Engineer: The target is head decoration protein from Pseudomonadota.

Target sequence: MAYRTFVEPVRAGAFLRSQGPGDISRDNAVLASGAGACPTGTVLGRVMATGKYVPLDPAAATGAEVASAILFRDVDATSSDVPCGVVARLAEVKADLLVWPAGISPEDKAAAIGQLAVNFIILR

Starting minibinder: HHDDDDDDDDFMRRIIREMRQVIRNAGSEQYPQISDAYRIIKPYFPDDNEEFRELRDEFDEWEREYS

Predicted structure:
Amino acid sequence: MAYRTFVEPVRAGAFLRSQGPGDISRDNAVLASGAGACPTGTVLGRVMATGKYVPLDPAAATGAEVASAILFRDVDATSSDVPCGVVARLAEVKADLLVWPAGISPEDKAAAIGQLAVNFIILR
Amino acid sequence: HHDDDDDDDDFMRRIIREMRQVIRNAGSEQYPQISDAYRIIKPYFPDDNEEFRELRDEFDEWEREYS
Repeated sequence: MAYRTFVEPVRAGAFLRSQGPGDISRDNAVLASGAGACPTGTVLGRVMATGKYVPLDPAAATGAEVASAILFRDVDATSSDVPCGVVARLAEVKADLLVWPAGISPEDKAAAIGQLAVNFIILR
Repeated sequence: HHDDDDDDDDFMRRIIREMRQVIRNAGSEQYPQISDAYRIIKPYFPDDNEEFRELRDEFDEWEREYS
């Protein structure tokens, strides 16, 4: 109780409506240093050069501009790389619980939704 | 099973339908994603599951075009 004396955070994976059996939908991954505090449901892109994830950045040219996974639990990667779980495939997710880059255009959001669908991450 | 209609009822069946739809309309750029998903779900279906067999036959034919 004492460590939660204010607003309780959104539960890990609250965005997740359905996933495949076992752990087929999730990967062990790394959220890159400098990503900041990312809540569960953050839409992620993967930096091709390092294989690490960052919050989706539609203006990037590193791979971070391609939506490829969703962060499973709150992670703070402000000062260091942090191991994390991601939903990378074969899932249905609650669109309203996903966390997008501030100010994302409708066009970029639609593109990212299509990119998630290519990995069979379906917004419902 | 959740008791709400089709939304939570049979996720794996919905994925089979989605894969079949994607295979029918796909270009080669989607091959890694489709192939990975198929390989991952395959062990969870008995050989006599009709929907899965239809997916398997379509995937095998489609894969021959790209492998």

Analyst: Every structure and binding effect here is a computational prediction, with no experimental measurement behind it.

Engineer: What does F11→M + E18→I do to the starting binder?

Analyst: The predicted effect is negative, so the start remains the current lead. In the binder's first helix, F11 rests against target S18, Q19, G20, L90, A91 and E92, while E18 only grazes target F120 and I122. The mutant cannot be placed reliably. Flexible methionine may fill that site less well than a flat ring, but either substitution could be responsible.

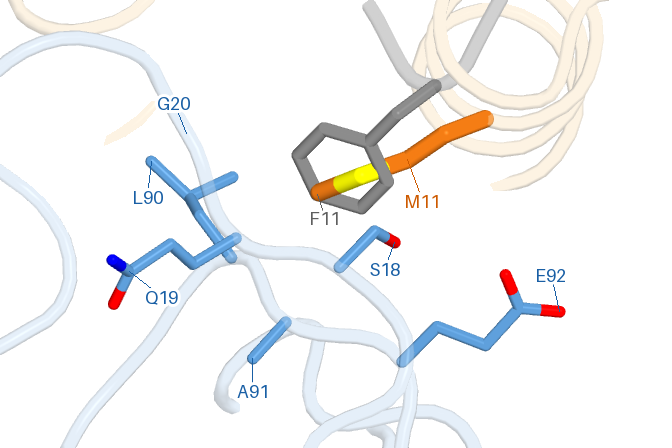
F11→M beside target S18, Q19, G20, L90, A91 and E92, with the old side chain gray, the new one orange and the target's residues blue. Dashes in these pictures mark polar contacts in a single prediction; only those that persist from model to model count as bonds in the text.

Engineer: How about M12→L + V22→Y + Q33→M?

Analyst: Predicted affinity falls, and all three are dropped. Binder M12 and V22, in the first helix, lie against target P21 and F120 respectively, and Q33, in the second, meets target V118. No dependable binding arrangement emerges for the mutant. Tyrosine may be too bulky for valine's place, though its effect is not isolated.

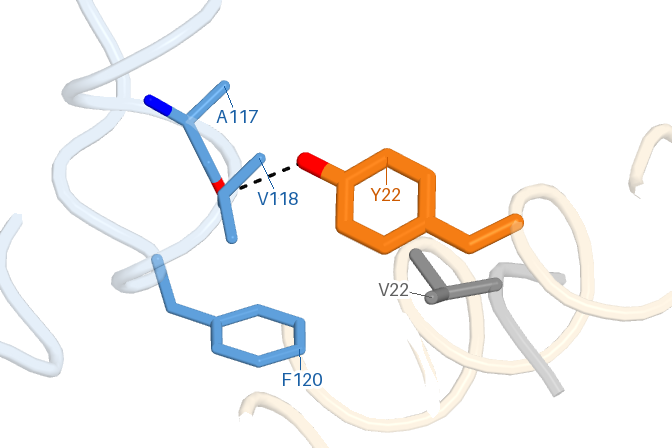
V22→Y with target A117, V118 and F120.

Engineer: And R14→Y + Y44→W?

Analyst: Predicted affinity is about unchanged, so the current lead stays. Binder position 14 gives up a salt bridge to target E92, but also stops holding a positive charge near target R124. In the second helix, W44 keeps tyrosine's contacts with target P21 and I24 and adds G22. Gains and losses may cancel.

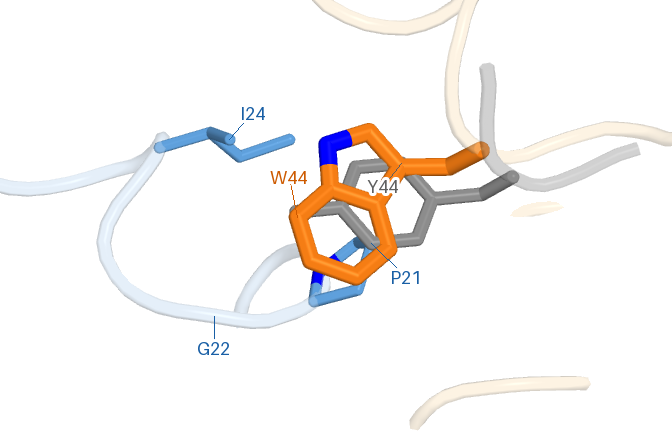
Y44→W with target P21, G22 and I24.

Engineer: What happens with E18→D + D36→E?

Analyst: The modelled interface improves, and this mutant becomes the current lead. Where E18 hardly reached the target, D18 sits against target I122 and forms a salt bridge with R124. The shorter acid plausibly holds its charge in a better position. Binder residue 36 has no steady contact in either form, which points toward D18 without proving it responsible.

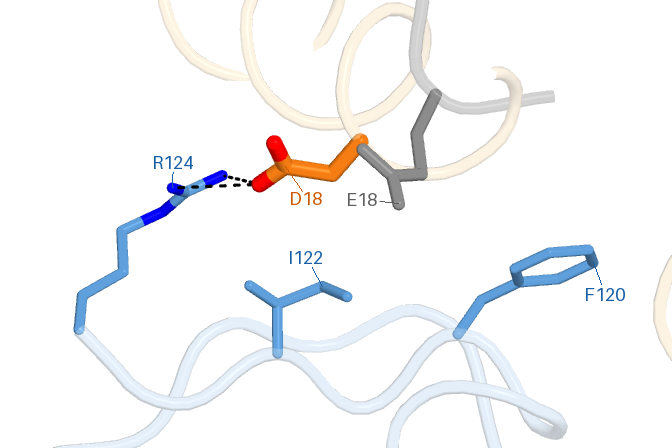
E18→D with target F120, I122 and R124.

Engineer: On that background, what about F11→S + Q30→F + I40→Y?

Analyst: Predicted affinity falls, and the mutant is set aside. In the current lead, F11 touches target S18, Q19, L90 and E92, Q30 meets target V118, and I40 meets target I24 and R89. The mutant's placement is uncertain. Little serine probably cannot cover the surface that phenylalanine does, though the new rings in the second helix could also interfere.

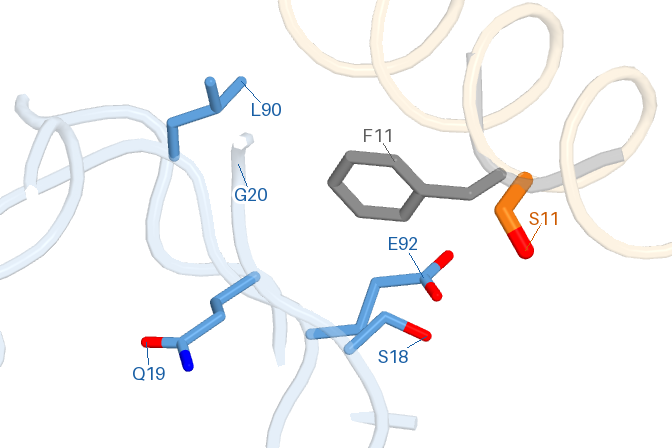
F11→S, laid onto the earlier design's pose, with target S18, Q19, G20, L90 and E92.

Engineer: What does Y44→L do by itself?

Analyst: Its predicted effect is negative, so tyrosine stays. Binder Y44 lies against target P21 and I24, and with leucine the complex is no longer modelled with confidence. Aromatic rings often stack well on proline, and a shorter, branched side chain may be a poor replacement.

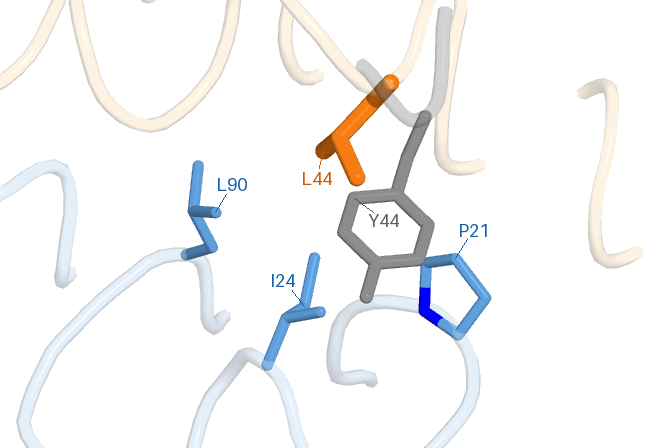
Y44→L with target P21, I24 and L90.

Engineer: How does D18→S + V22→L fare?

Analyst: Predicted affinity falls sharply, and neither is kept. Serine lacks the charge for D18's salt bridge to target R124, and leucine adds bulk where V22 fits against target A117 and F120. Both are plausible causes, but there is no trustworthy structure of the mutant complex to separate them.

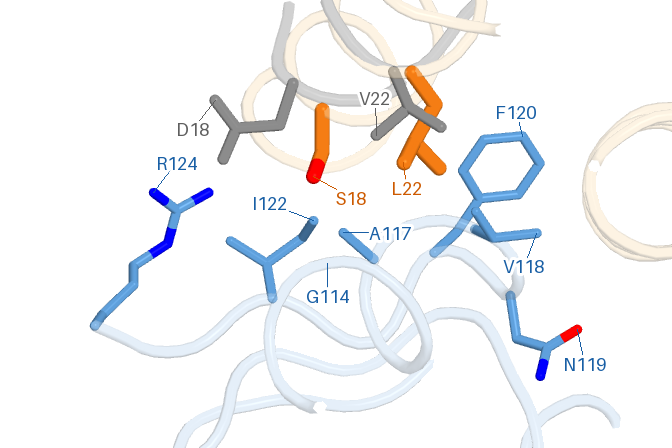
D18→S + V22→L, laid onto the earlier design's pose, with target residues including A117, F120, I122 and R124.

Engineer: And I15→H + I34→E?

Analyst: The predicted effect is strongly negative, leaving the current lead in place. Binder I15 nestles against target L90 and I122, and I34, on the second helix, against target V118. The mutant finds no convincing fit. Polar or charged groups on these greasy surfaces would probably shed water with little in return, though each substitution's share is unknown.

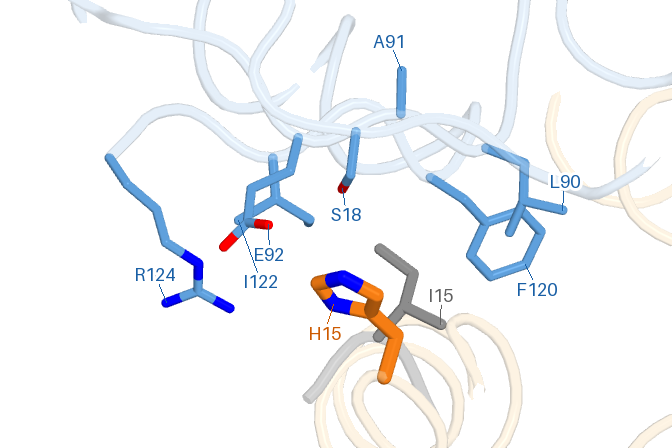
I15→H with target residues including L90, F120 and I122.

Engineer: What about Q30→S alone?

Analyst: The modelled interface deteriorates, so the current lead keeps glutamine. Binder Q30 leans on target V118, which the shorter serine scarcely reaches. Contacts shift elsewhere too: binder I15, A37 and I41 lose target I122, N119 and F120 respectively, while binder F11 gains target G20 and binder M19 gains target L90. The losses may outweigh the gains.

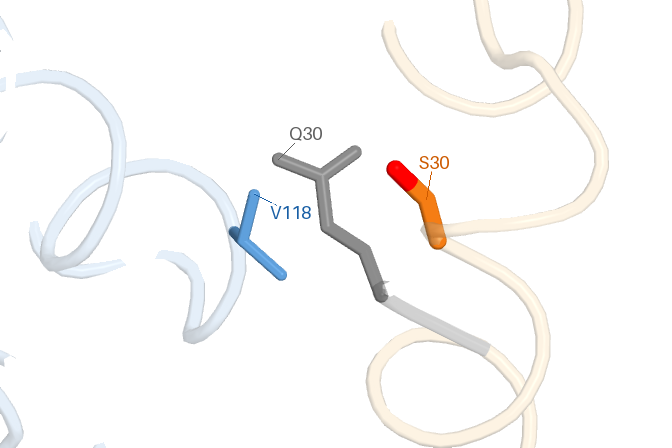
Q30→S with target V118.

Engineer: What comes of Y44→M?

Analyst: Predicted affinity falls, and Y44 is retained. As with leucine, the binder has no reliable placement. Two nonaromatic hydrophobic residues fare worse, while tryptophan appears tolerated alongside another substitution. That suggests target P21 and I24 favor a ring over greasiness alone.

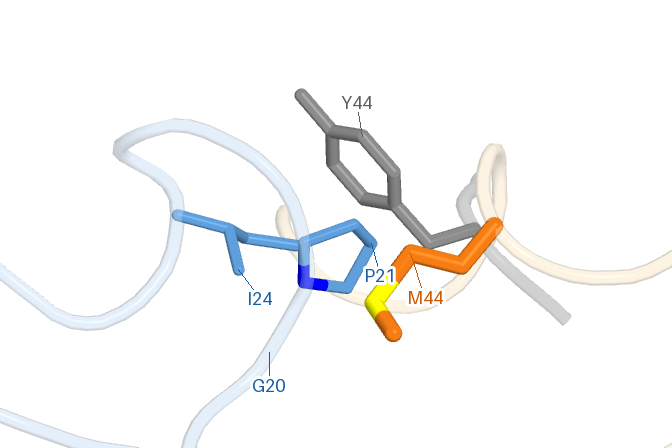
Y44→M with target G20, P21 and I24.

Engineer: And A37→S?

Analyst: Predicted affinity rises, making this the current lead. In the second helix, serine keeps alanine's contacts with target N119 and F120 and adds a hydrogen bond to N119. Binder Q33 also gains a hydrogen bond to that asparagine, although binder I40 loses touch with target I24. The hydroxyl seems to supply a polar partner while remaining small enough to fit.

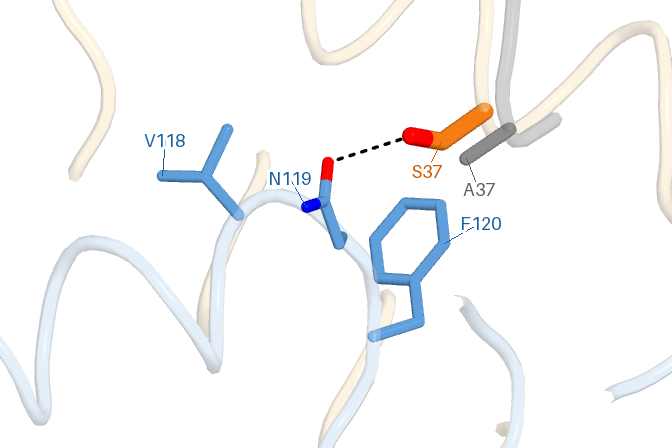
A37→S with target V118, N119 and F120.

Engineer: What does R14→N + D18→V + S37→E do?

Analyst: The modelled interface deteriorates severely, and the mutant is discarded. It removes the charges that pair binder R14 with target E92 and binder D18 with target R124. It also puts a long acid where S37 fits against target N119 and F120. No credible bound arrangement remains, and any of the three could contribute.

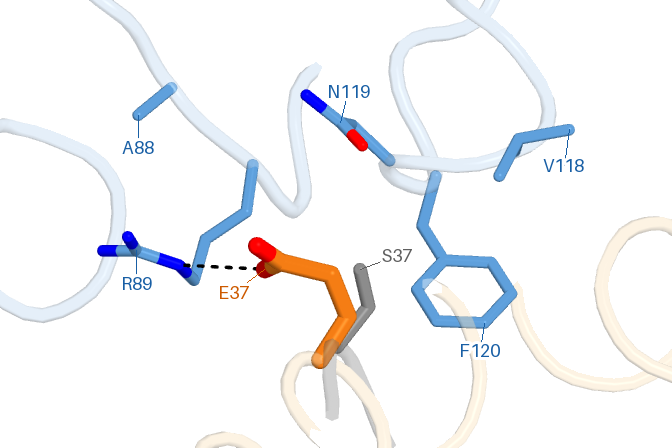
S37→E with target A88, R89, V118, N119 and F120.

Engineer: How about D4→M + I41→V?

Analyst: The predicted effect is positive, and both join the current lead. Binder position 4, in a loop, makes no steady target contact before or after. V41 touches target R89, L90 and F120 just as isoleucine did, and binder Y38 now reaches F120 as well. A smaller side chain may let the second helix settle better, but an effect of M4 cannot be excluded.

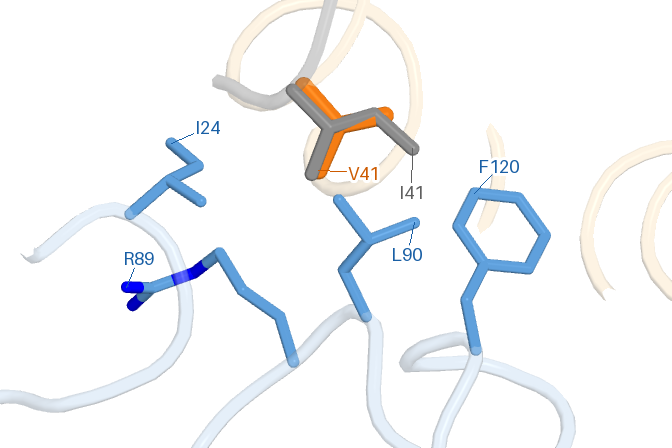
I41→V with target I24, R89, L90 and F120.

Engineer: What happens with D10→A?

Analyst: The predicted effect is essentially neutral, and it is not carried forward. Neither side chain at this first-helix position holds a steady contact with the target, which fits the lack of change.

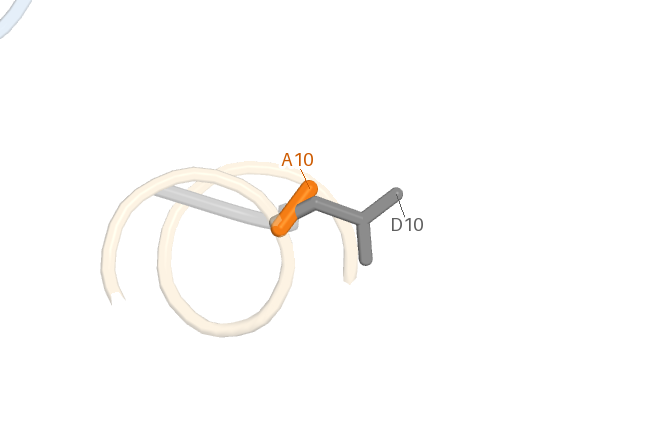
D10→A, with no target residue close enough to be drawn.

Engineer: And Q33→K + P43→S?

Analyst: Predicted affinity falls, so the current lead stands. Binder K33 still touches target V118 but lacks glutamine's hydrogen bond to N119. Binder I15 also loses target L90 and I122, while gains elsewhere include a salt bridge from binder E36 to target R89. The losses may explain the result. Position 43 has no steady contact either way, but replacing proline could reshape the second helix, so lysine cannot take all the blame.

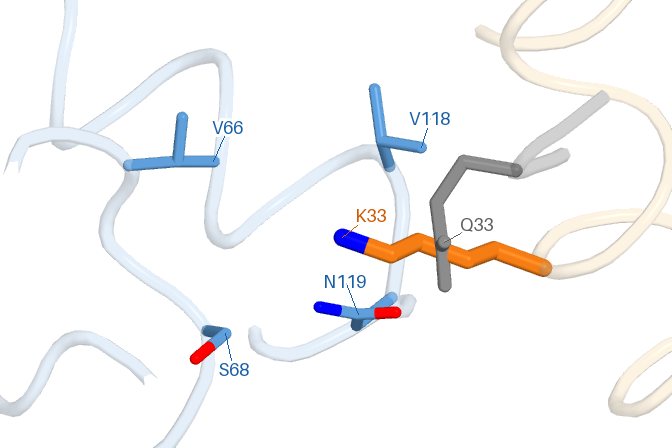
Q33→K with target V66, S68, V118 and N119.

Engineer: What about M12→F + Q30→S + K42→A?

Analyst: The modelled interface improves, and the mutant becomes the current lead. Binder M12 had no steady contact in the preceding lead, whereas F12 lies against target P21, plausibly another favorable pairing of ring and proline. S30 only brushes target V118, and binder position 42 has no steady contact before or after. Q30→S alone was unfavorable on an earlier background, so F12 is the likeliest contributor, though no mutant isolates it.

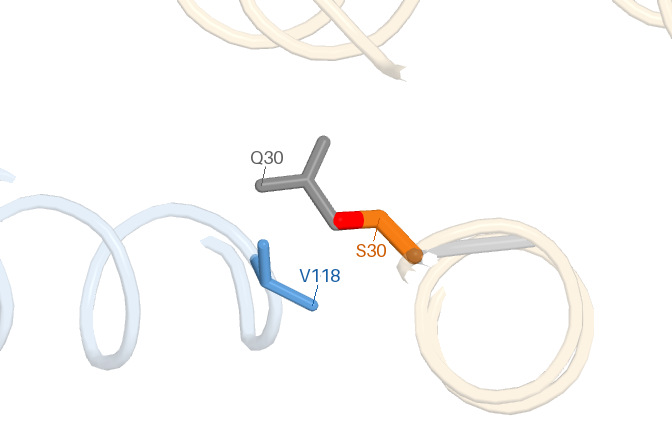
Q30→S beside target V118.

Engineer: Which design is best overall?

Analyst: That one, with predicted binding far better than the start's. It carries D4→M + M12→F + E18→D + Q30→S + D36→E + A37→S + I41→V + K42→A.

Final sequence: HHDMDDDDDDFFRRIIRDMRQVIRNAGSESYPQISESYRIVAPYFPDDNEEFRELRDEFDEWEREYS

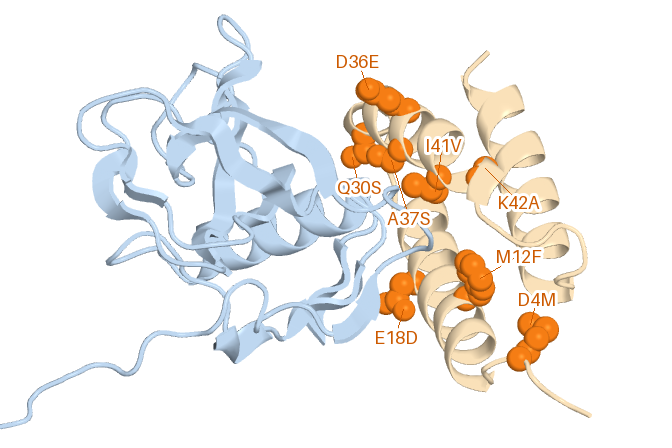
The whole final complex, with the target pale blue, the binder pale orange and the side chains that differ from the start as orange spheres.

Engineer: What does this target want from a binder?

Analyst: The predictions favor two helices presenting a hydrophobic face with well-placed polar partners. Aromatic residues suit the stretch from target S18 to I24: binder F11 covers target S18 to G20 along with L90 and E92, and binder F12 and Y44 meet target P21. The case for a ring is clearest at position 44. Binder I15, M19, V22, I34, Y38 and V41 cover the largely greasy surface of target L90, A117, V118, F120 and I122, with compact valine favored at 22 and 41.

Around that face, the models favor a short acid at binder position 18 for target R124, and serine at 37 and glutamine at 33 to hydrogen-bond with target N119. Binder R14 pairs with target E92, though it may be replaceable.

They disfavor nonaromatic replacements at binder position 44. Less certainly, because these substitutions come in combinations, they also argue against losing the ring at 11, removing the charge at 18, enlarging 22 or 37, and putting polar or charged side chains at 15 and 34.